# Mutating a nanobody against TATA-box-binding protein

Target, TATA-box-binding protein from a Thermoplasmatales archaeon: MVDIELENVVVSAHLLEEVNLKEISQAIPDSKYDPDEFPGVSMLLDYPRVAVIILTSGKVVCTGAKSLEEAKDAIGILIKRLKEHGFKVNESPKINVQNVVASANLGKEIDFEKVKKNVGEKVEYIPEEFPGLIYKHPNTTVLLFKSGKIVCTGGISEKEVKESIEKVVMEIS

Starting nanobody, with residues numbered sequentially along the chain: EVQLVESGGGLVQAGGSLRLSCVASGILIELHTMAWYRQPPGNERDWVATIIERVIDYADSVKGRFTVSRDNAKNTLYLQMNSLEPEDTATYYCWDWDAKIWGQGTLVTVSS

Here is the predicted structure of the unmutated complex.
Amino acid sequence: MVDIELENVVVSAHLLEEVNLKEISQAIPDSKYDPDEFPGVSMLLDYPRVAVIILTSGKVVCTGAKSLEEAKDAIGILIKRLKEHGFKVNESPKINVQNVVASANLGKEIDFEKVKKNVGEKVEYIPEEFPGLIYKHPNTTVLLFKSGKIVCTGGISEKEVKESIEKVVMEIS
Amino acid sequence: EVQLVESGGGLVQAGGSLRLSCVASGILIELHTMAWYRQPPGNERDWVATIIERVIDYADSVKGRFTVSRDNAKNTLYLQMNSLEPEDTATYYCWDWDAKIWGQGTLVTVSS
């Protein structure tokens, strides 16, 4: 049995039909806009604590939330701020889950050679690219670290990432 | 050490297609925000497209003609360029926003 924690829920929403990123950055003083580095307006929200990126298409990406509900709350706060500064905003956007990241800890070190023996070609180990074992599923990637830490990324639901971790834990036990 | 290596550039006639590749090492490309930029001869570097998670954003000048994709198994970012125009002539660069690393670039020349 392993305790699984949500680490990150990334969502997107289409909030703006026409976008002038310079005008948005000038209107929202705690935002950052450096188009030479990145063609988007970024800002941090504090409650919930998340990063938001407004793209040239009028789509926004919210990252750093610990749950879907936190991510939805953050989108609501962003809508309010954009409206307060006079921008025309879709107030009822479809919120799309872009990524869910979860972690678990086995509480003991992972023997990479034993895991490779047990699960074979299901794992990759390319330490020049990444220090952990890479367990790729069709929709998720599960990362195993020698410390016993396990990270699942690439999922689009909490259920999916939890099931991926649980399956891997069973297979390497 | 993080490295990005672009390839697939070349000479193509207007209306043609090319697919550019950006092979990454030292990172897992699926964990990073990646972008394509281009620098026309004698001009500043222009943004082409960005991929953040599964969200892809395109410059207006390429929308509908260019497609970004990623092959996580090969640790490779792609730019499929269709209906090429002479104005698309440029050196194309892969950019890793998180690592702050550019690739070396690959030259695309579109003849009229």

All structures and binding outcomes here are computed, and none has been measured.

## 1. Glu53→Tyr/Ile56→Glu/Trp97→Arg

In CDR2, binder Glu53 contacts target Val10 and hydrogen-bonds to Asn99, while Ile56 grazes target Lys59. CDR3's Trp97 rests on target Phe38. Does this mutant weaken the interaction?

No, the predicted interaction tightens, and all three mutations carry forward. Tyr53 loses the hydrogen bond but packs against target Val10, Gln98 and Asn99. Glu56 still grazes Lys59, and Arg97 keeps Phe38. Elsewhere, binder Thr33 gains Phe38 and Leu28 loses its packing. The broad tyrosine ring may help, though no mutation is tested alone.

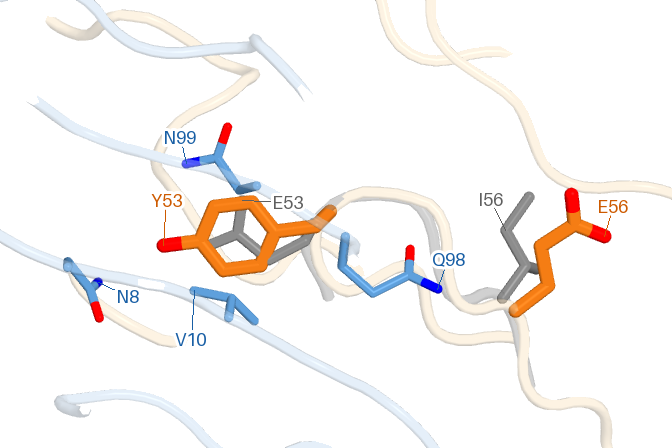
Glu53→Tyr/Ile56→Glu near target Val10, Gln98 and Asn99, with old side chains gray, new ones orange and target residues blue. Throughout, dashed lines are the polar contacts of just the one model drawn; some don't hold up in repeat predictions, and the text doesn't count them.

## 2. Leu31→Asn

CDR1's Leu31 lies against target Thr153. Keep or toss this mutation, binding-wise?

Keep; predicted binding improves. Asn31 hydrogen-bonds to Thr153, suggesting that this spot prefers a polar partner. The gain comes despite binder Glu30 and Asn72 losing their bonds to target Lys136.

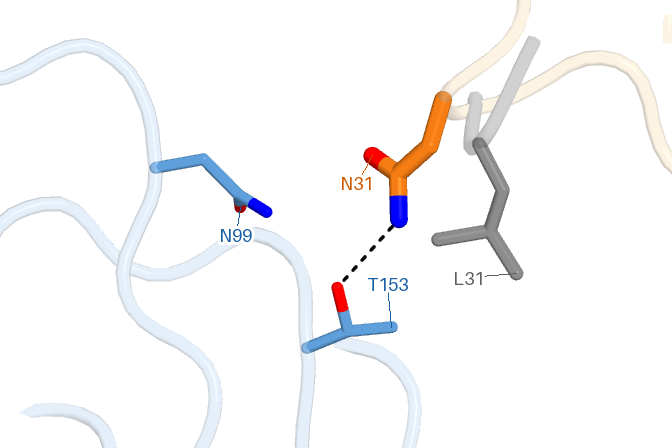
Leu31→Asn beside target Asn99 and Thr153.

## 3. Glu30→Pro/Tyr53→Val/Glu56→Thr

Binder Glu30 hydrogen-bonds to target Thr141, Tyr53 covers target Val10, Gln98 and Asn99, and Glu56 brushes target Lys59. Is the mutant held more firmly than the best design so far?

No, far less firmly, the prediction says. No reliable complex emerges. Proline may distort CDR1, or valine may be too small to replace the ring.

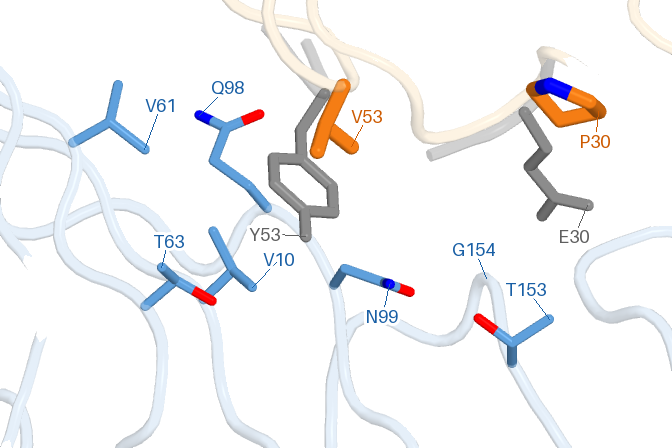
Tyr53→Val/Glu30→Pro near target Val10, Gln98, Asn99 and Thr153.

## 4. Gly26→Ser/Asp57→Asn/Arg97→Lys

Binder Gly26 skims target Glu129, and Arg97 leans on target Phe38. CDR2's Asp57 packs against target Leu55 and Thr56, hydrogen-bonding to both backbone and side chains of Thr56 and Ser57. Would I regret ordering this mutant?

Probably; predicted binding gets worse. Ser26 and Lys97 keep the old contacts, but Asn57 retains only Leu55 packing and a bond to Thr56. An amide likely serves this loop's hydrogen-bond donors less well than a carboxylate.

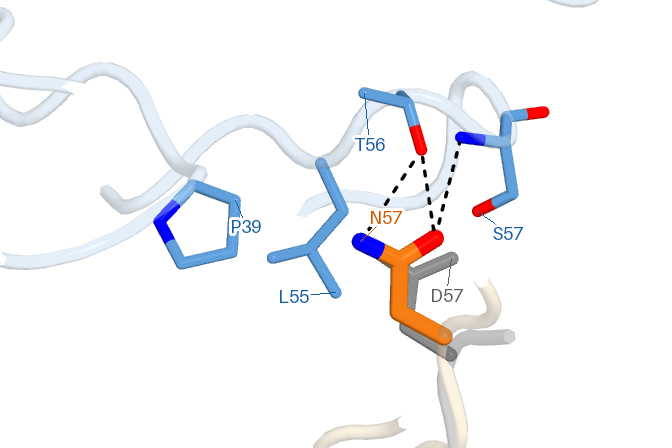
Asp57→Asn beside target Leu55, Thr56 and Ser57.

## 5. Glu56→Ile/Asp57→Ile

Binder Glu56 hardly reaches target Lys59, while Asp57 bonds to target Thr56 and Ser57. Do these mutations weaken or strengthen the grip?

They greatly weaken the predicted grip, leaving the binder's placement uncertain. The starting design docked with Ile56, so suspicion falls on Ile57, whose side chain cannot hydrogen-bond.

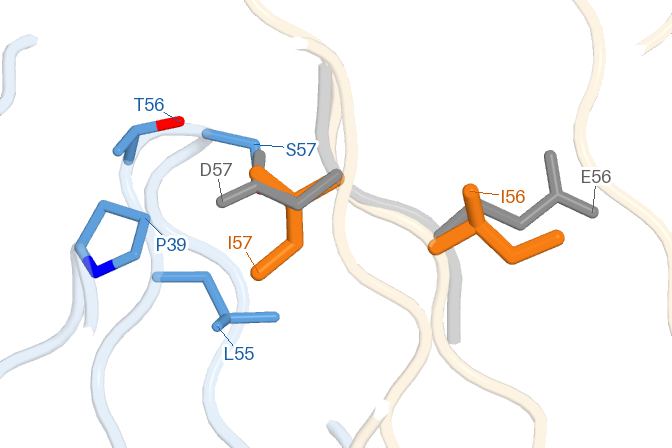
Asp57→Ile/Glu56→Ile, laid onto the earlier design's pose, near target Thr56 and Ser57.

## 6. Val55→Gln

CDR2's Val55 nestles against target Lys59, Val61 and Gln98. Does glutamine weaken the interaction?

Yes, the modelled interaction weakens sharply. Gln55 adds hydrogen bonds to target Ser12 and Gln98 and keeps Val61, but loses Lys59. The new bonds apparently cannot repay the cost of fitting a longer, polar side chain here.

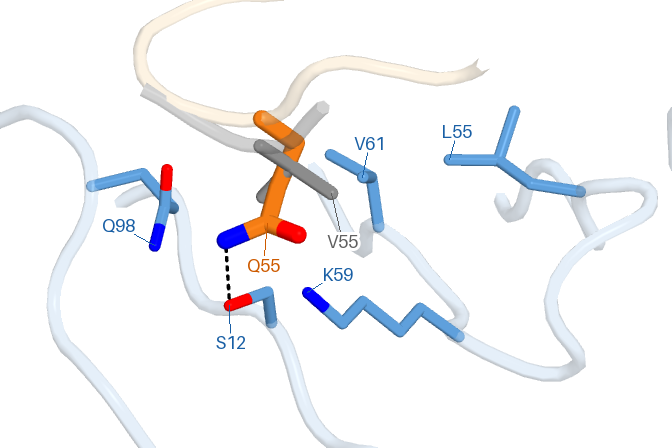
Val55→Gln among target Ser12, Lys59, Val61 and Gln98.

## 7. Asn31→Gln/Tyr53→Asn/Val55→His

Binder Asn31 bonds to target Thr153, while Tyr53 and Val55 pack around target Gln98. Keep or toss?

Toss; predicted binding is much worse, with no dependable pose. Making two packing residues more polar may be responsible, though Gln31 could contribute.

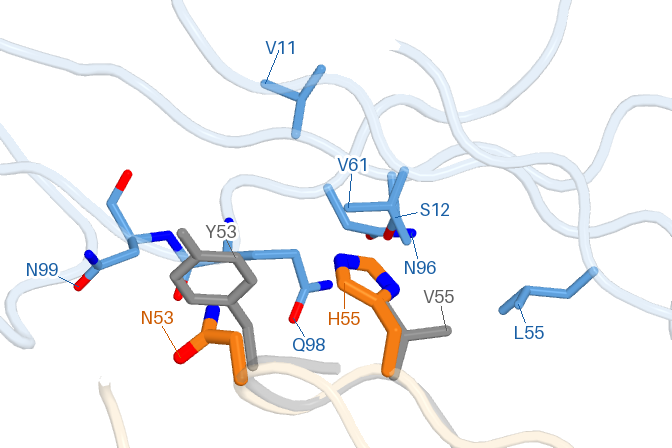
Tyr53→Asn/Val55→His, laid onto the earlier design's pose, near target Val61, Gln98 and Asn99.

## 8. Thr50→Lys/Arg97→Leu

Binder Thr50, in CDR2, and Arg97 both press on target Phe38. Does this pair of mutations hold the target more firmly?

No, far less firmly in the model. Lys50 keeps Phe38, reaches target Leu55 and bonds to the Pro39 backbone, while Leu97 touches target Glu37 and Phe38. Binder Trp47 loses target Thr56. Burying a long, charged lysine may cost more than these contacts return.

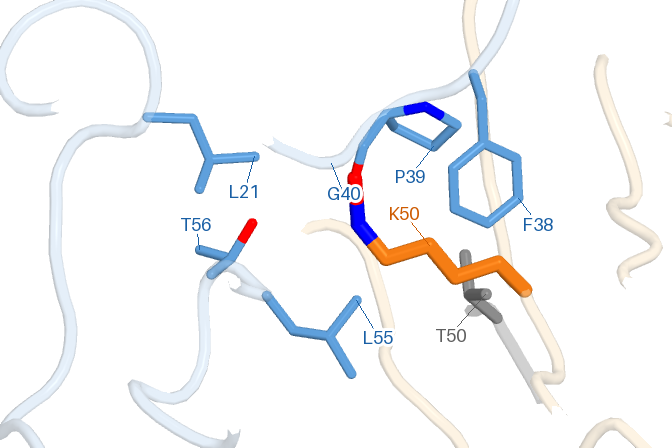
Thr50→Lys among target Phe38, Pro39 and Leu55.

## 9. Gly26→Lys/Asp57→Tyr

Binder Gly26 just reaches target Glu129, and Asp57 grips the target's Thr56–Ser57 loop. Is this an order I would regret?

Probably; predicted binding falls steeply, and no convincing arrangement appears. A bulky tyrosine is unlikely to reproduce aspartate's close hydrogen bonds, although Lys26 is not tested separately.

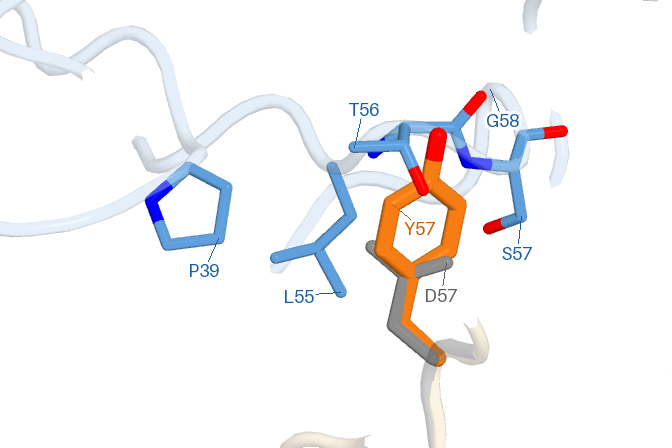
Gly26→Lys/Asp57→Tyr at position 57, laid onto the earlier design's pose, near target Thr56 and Ser57.

## 10. Thr33→His/Tyr53→His

CDR1's Thr33 touches target Phe38, and binder Tyr53 spans target Val10, Gln98 and Asn99. Do two histidines weaken or strengthen the grip?

They weaken the computed grip severely, and the pose is unresolved. His33 may crowd Phe38, or His53 may cover too little surface.

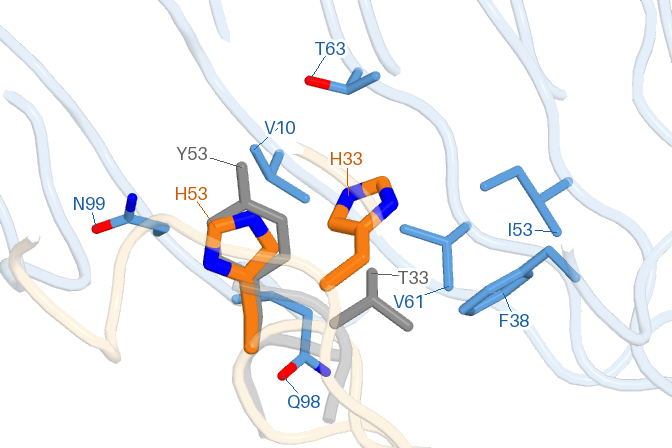
Tyr53→His/Thr33→His near target Val10, Phe38, Gln98 and Asn99.

## 11. Ile29→Leu/Lys100→Gly

CDR1's Ile29 has no lasting target contact, while CDR3's Lys100 forms a salt bridge with target Glu37. Does this mutant weaken the interaction?

No, the predicted interaction tightens, making this the best design so far. Neither new residue steadily touches the target, so contacts do not explain the gain. The salt bridge appears dispensable.

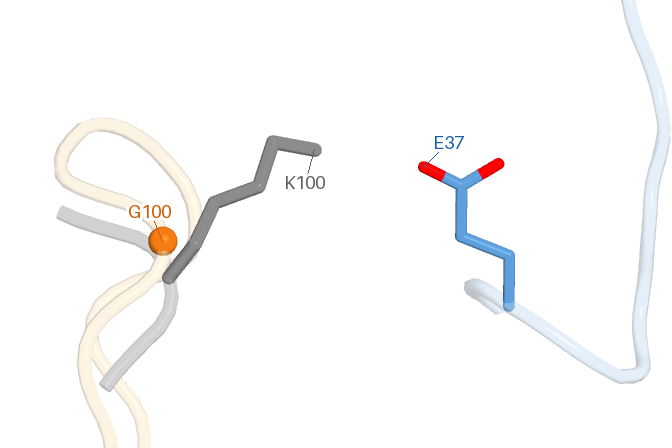
Lys100→Gly beside target Glu37.

## 12. Thr33→Ser/Val55→Leu

Binder Thr33 meets target Phe38, and Val55 fits against target Lys59, Val61 and Gln98. Keep or toss?

Toss; predicted binding worsens greatly. Ser33 lets go of Phe38. Binder Leu55 reaches the target's Leu55 but stops packing on Gln98, and neighboring binder Ile52 loses target Ile53 and Leu55. Both the missing threonine methyl and crowding by leucine could matter.

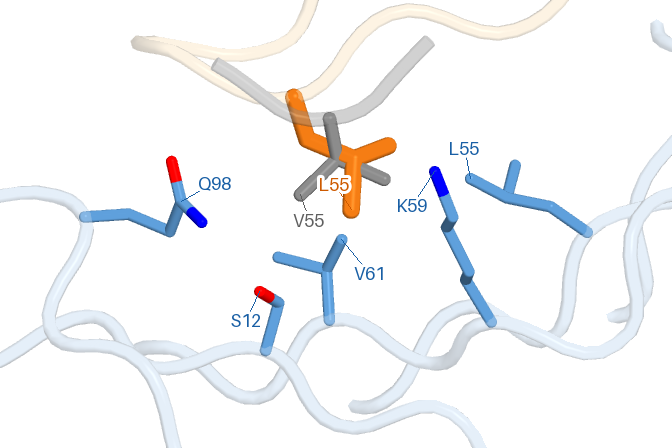
Val55→Leu among target Leu55, Lys59, Val61 and Gln98.

## 13. Ile52→Phe/Arg54→Glu/Glu56→Thr

In CDR2, Ile52 packs against target Ile53, Leu55 and Val61, Arg54 bonds to the target's Gln98 backbone, and Glu56 skims target Ser57 and Lys59. Is the target bound more firmly after these mutations?

No, it is predicted to be bound far less firmly, without a trustworthy pose. Phenylalanine may overfill the hydrophobic patch, and glutamate cannot donate hydrogen bonds as arginine does.

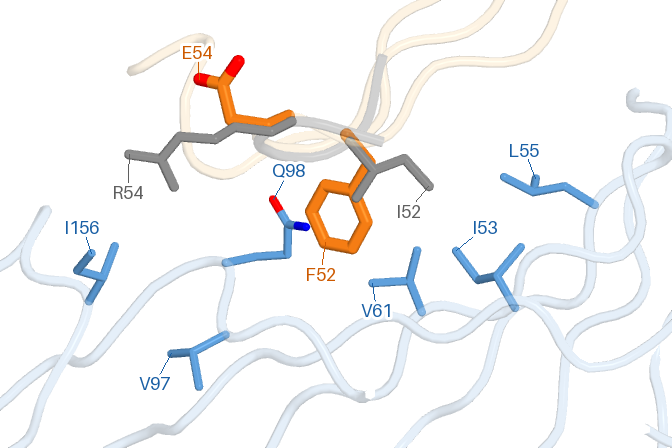
Ile52→Phe/Arg54→Glu near target Ile53, Leu55, Val61 and Gln98.

## 14. Leu28→Asn

CDR1's Leu28 lightly brushes target Ile134 and Leu143. Would I regret ordering asparagine here?

Not really; predicted binding is about unchanged. Asn28 makes no steady contact, suggesting that leucine contributes little. The best design so far keeps Leu28.

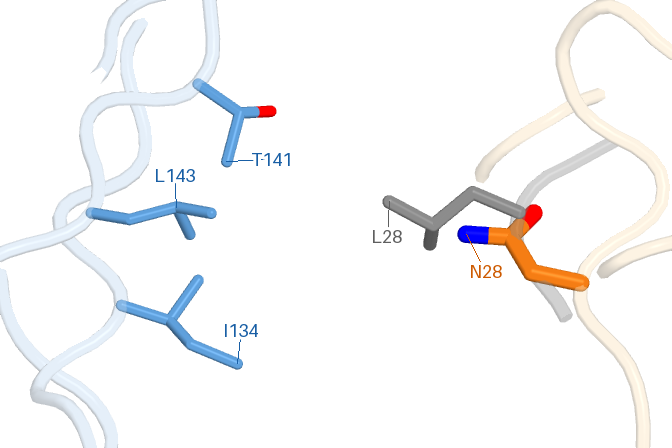
Leu28→Asn near target Ile134, Thr141 and Leu143.

## 15. Ile52→Leu

Binder Ile52 sits on the strand residues Ile53, Leu55 and Val61 of the target. Does leucine weaken or strengthen the grip?

It weakens the predicted grip. Leu52 keeps only Val61. These side chains are equal in size, so isoleucine's branching probably supplies the better fit.

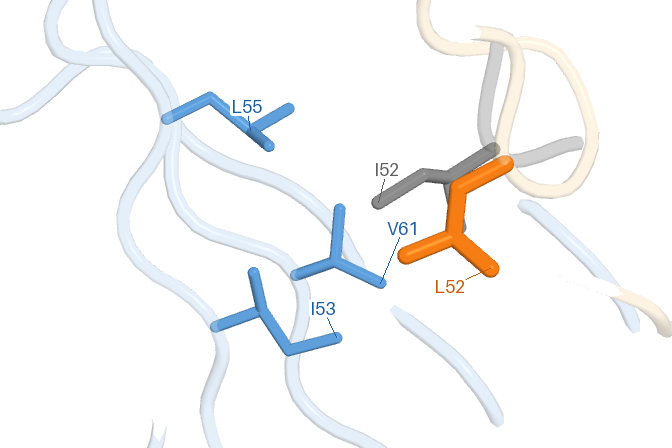
Ile52→Leu against target Ile53, Leu55 and Val61.

## 16. Glu30→Met/Tyr53→Ile/Asp98→Asn

Binder Glu30 now only grazes target Thr141, Thr153 and Gly154. Tyr53 covers target Val10, Gln98 and Asn99, and CDR3's Asp98 has no steady partner. Does this mutant weaken the interaction?

Yes, the predicted loss is large. Met30 packs on both threonines and Asn98 stays unengaged, while binder Ile53 loses target Val10. Losing the ring's reach is a plausible, unisolated cause.

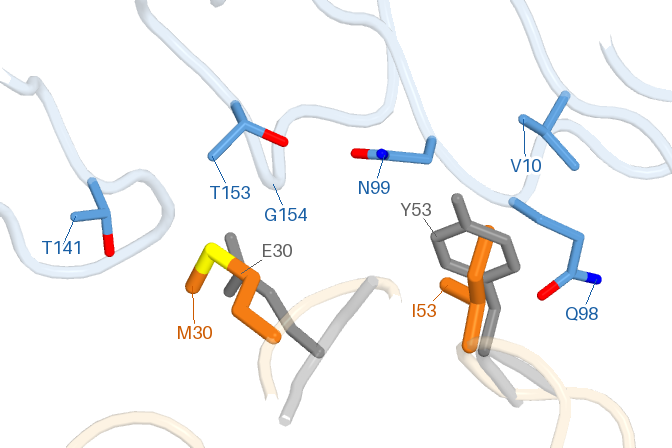
Tyr53→Ile/Glu30→Met near target Val10, Asn99, Thr141 and Thr153.

## 17. Tyr53→His/Arg54→Tyr/Val55→His

Binder Tyr53 and Val55 both pack against target Gln98, while Arg54 bonds to its backbone. Keep or toss?

Toss; computed binding is far worse, and no credible docking results. Replacing all three Gln98 partners together probably disrupts the fit of CDR2.

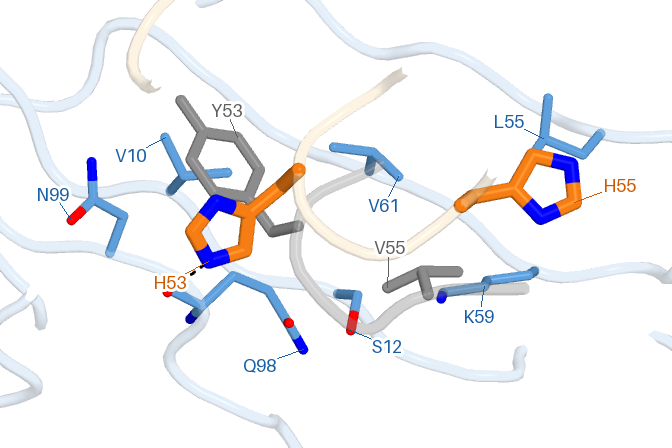
Tyr53→His/Val55→His near target Val10, Val61, Gln98 and Asn99.

## 18. Gly26→Thr/Tyr53→Glu

Binder Gly26 skims target Glu129, and Tyr53 lies across target Val10, Gln98 and Asn99. Does this mutant bind more firmly than the best design so far?

No, less firmly, by prediction. Thr26 still skims Glu129, and Glu53 touches all three of tyrosine's partners, so the contacts leave the loss unexplained. A flexible, charged chain may pack less well than a ring.

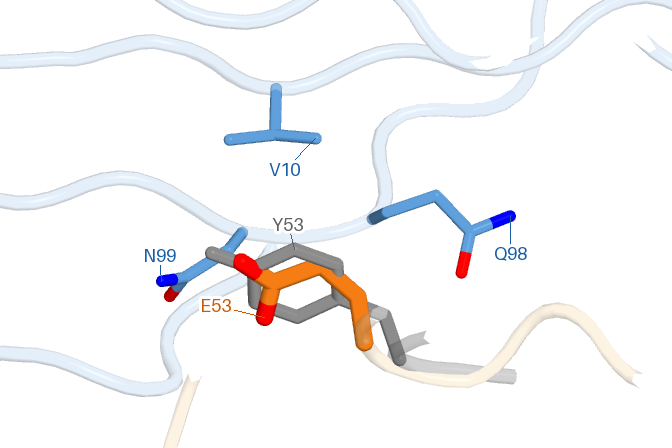
Tyr53→Glu beside target Val10, Gln98 and Asn99.

## What this target wants

Mutant 11 is the overall best, predicted to bind far better than the start and with a confidently modelled interface. It carries Ile29→Leu/Leu31→Asn/Glu53→Tyr/Ile56→Glu/Trp97→Arg/Lys100→Gly.

Final sequence: EVQLVESGGGLVQAGGSLRLSCVASGILLENHTMAWYRQPPGNERDWVATIIYRVEDYADSVKGRFTVSRDNAKNTLYLQMNSLEPEDTATYYCWDRDAGIWGQGTLVTVSS

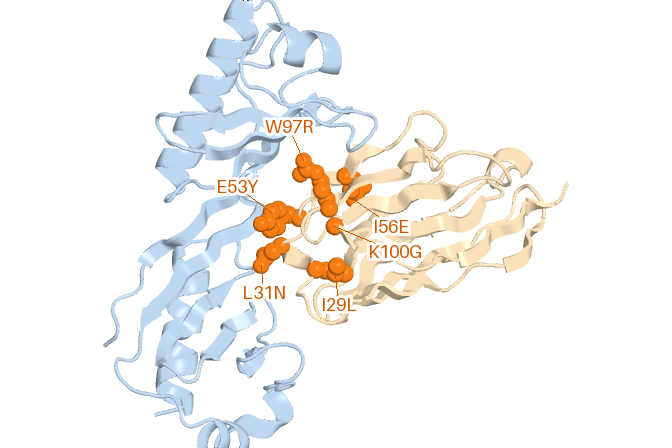
The final complex, with the target pale blue, the binder pale orange and side chains that differ from the start as orange spheres.

The predictions favor an interface centered on CDR2. Binder Ile52 and Val55 supply compact, branched hydrophobic side chains around target Val61. Tyr53 lays a broad ring over target Val10, Gln98 and Asn99, Arg54 hydrogen-bonds to the Gln98 backbone, and Asp57 offers a short carboxylate to the target's Thr56–Ser57 loop.

Around this core, the models favor polar Asn31 facing target Thr153, and small threonines at binder positions 33 and 50 joining Trp95 and Arg97 around target Phe38. Framework Tyr37 and Trp47 also make contact but are untested. Binder Leu28 and the Lys100 salt bridge seem expendable.

The clearest things to avoid, each predicted to hurt on its own, are reshaping Ile52 to leucine and lengthening Val55 to glutamine. Every mutant replacing Tyr53 or Asp57 also fares worse, though always alongside other mutations. Extra hydrogen bonds do not guarantee better predicted binding, so preserve the close fit first.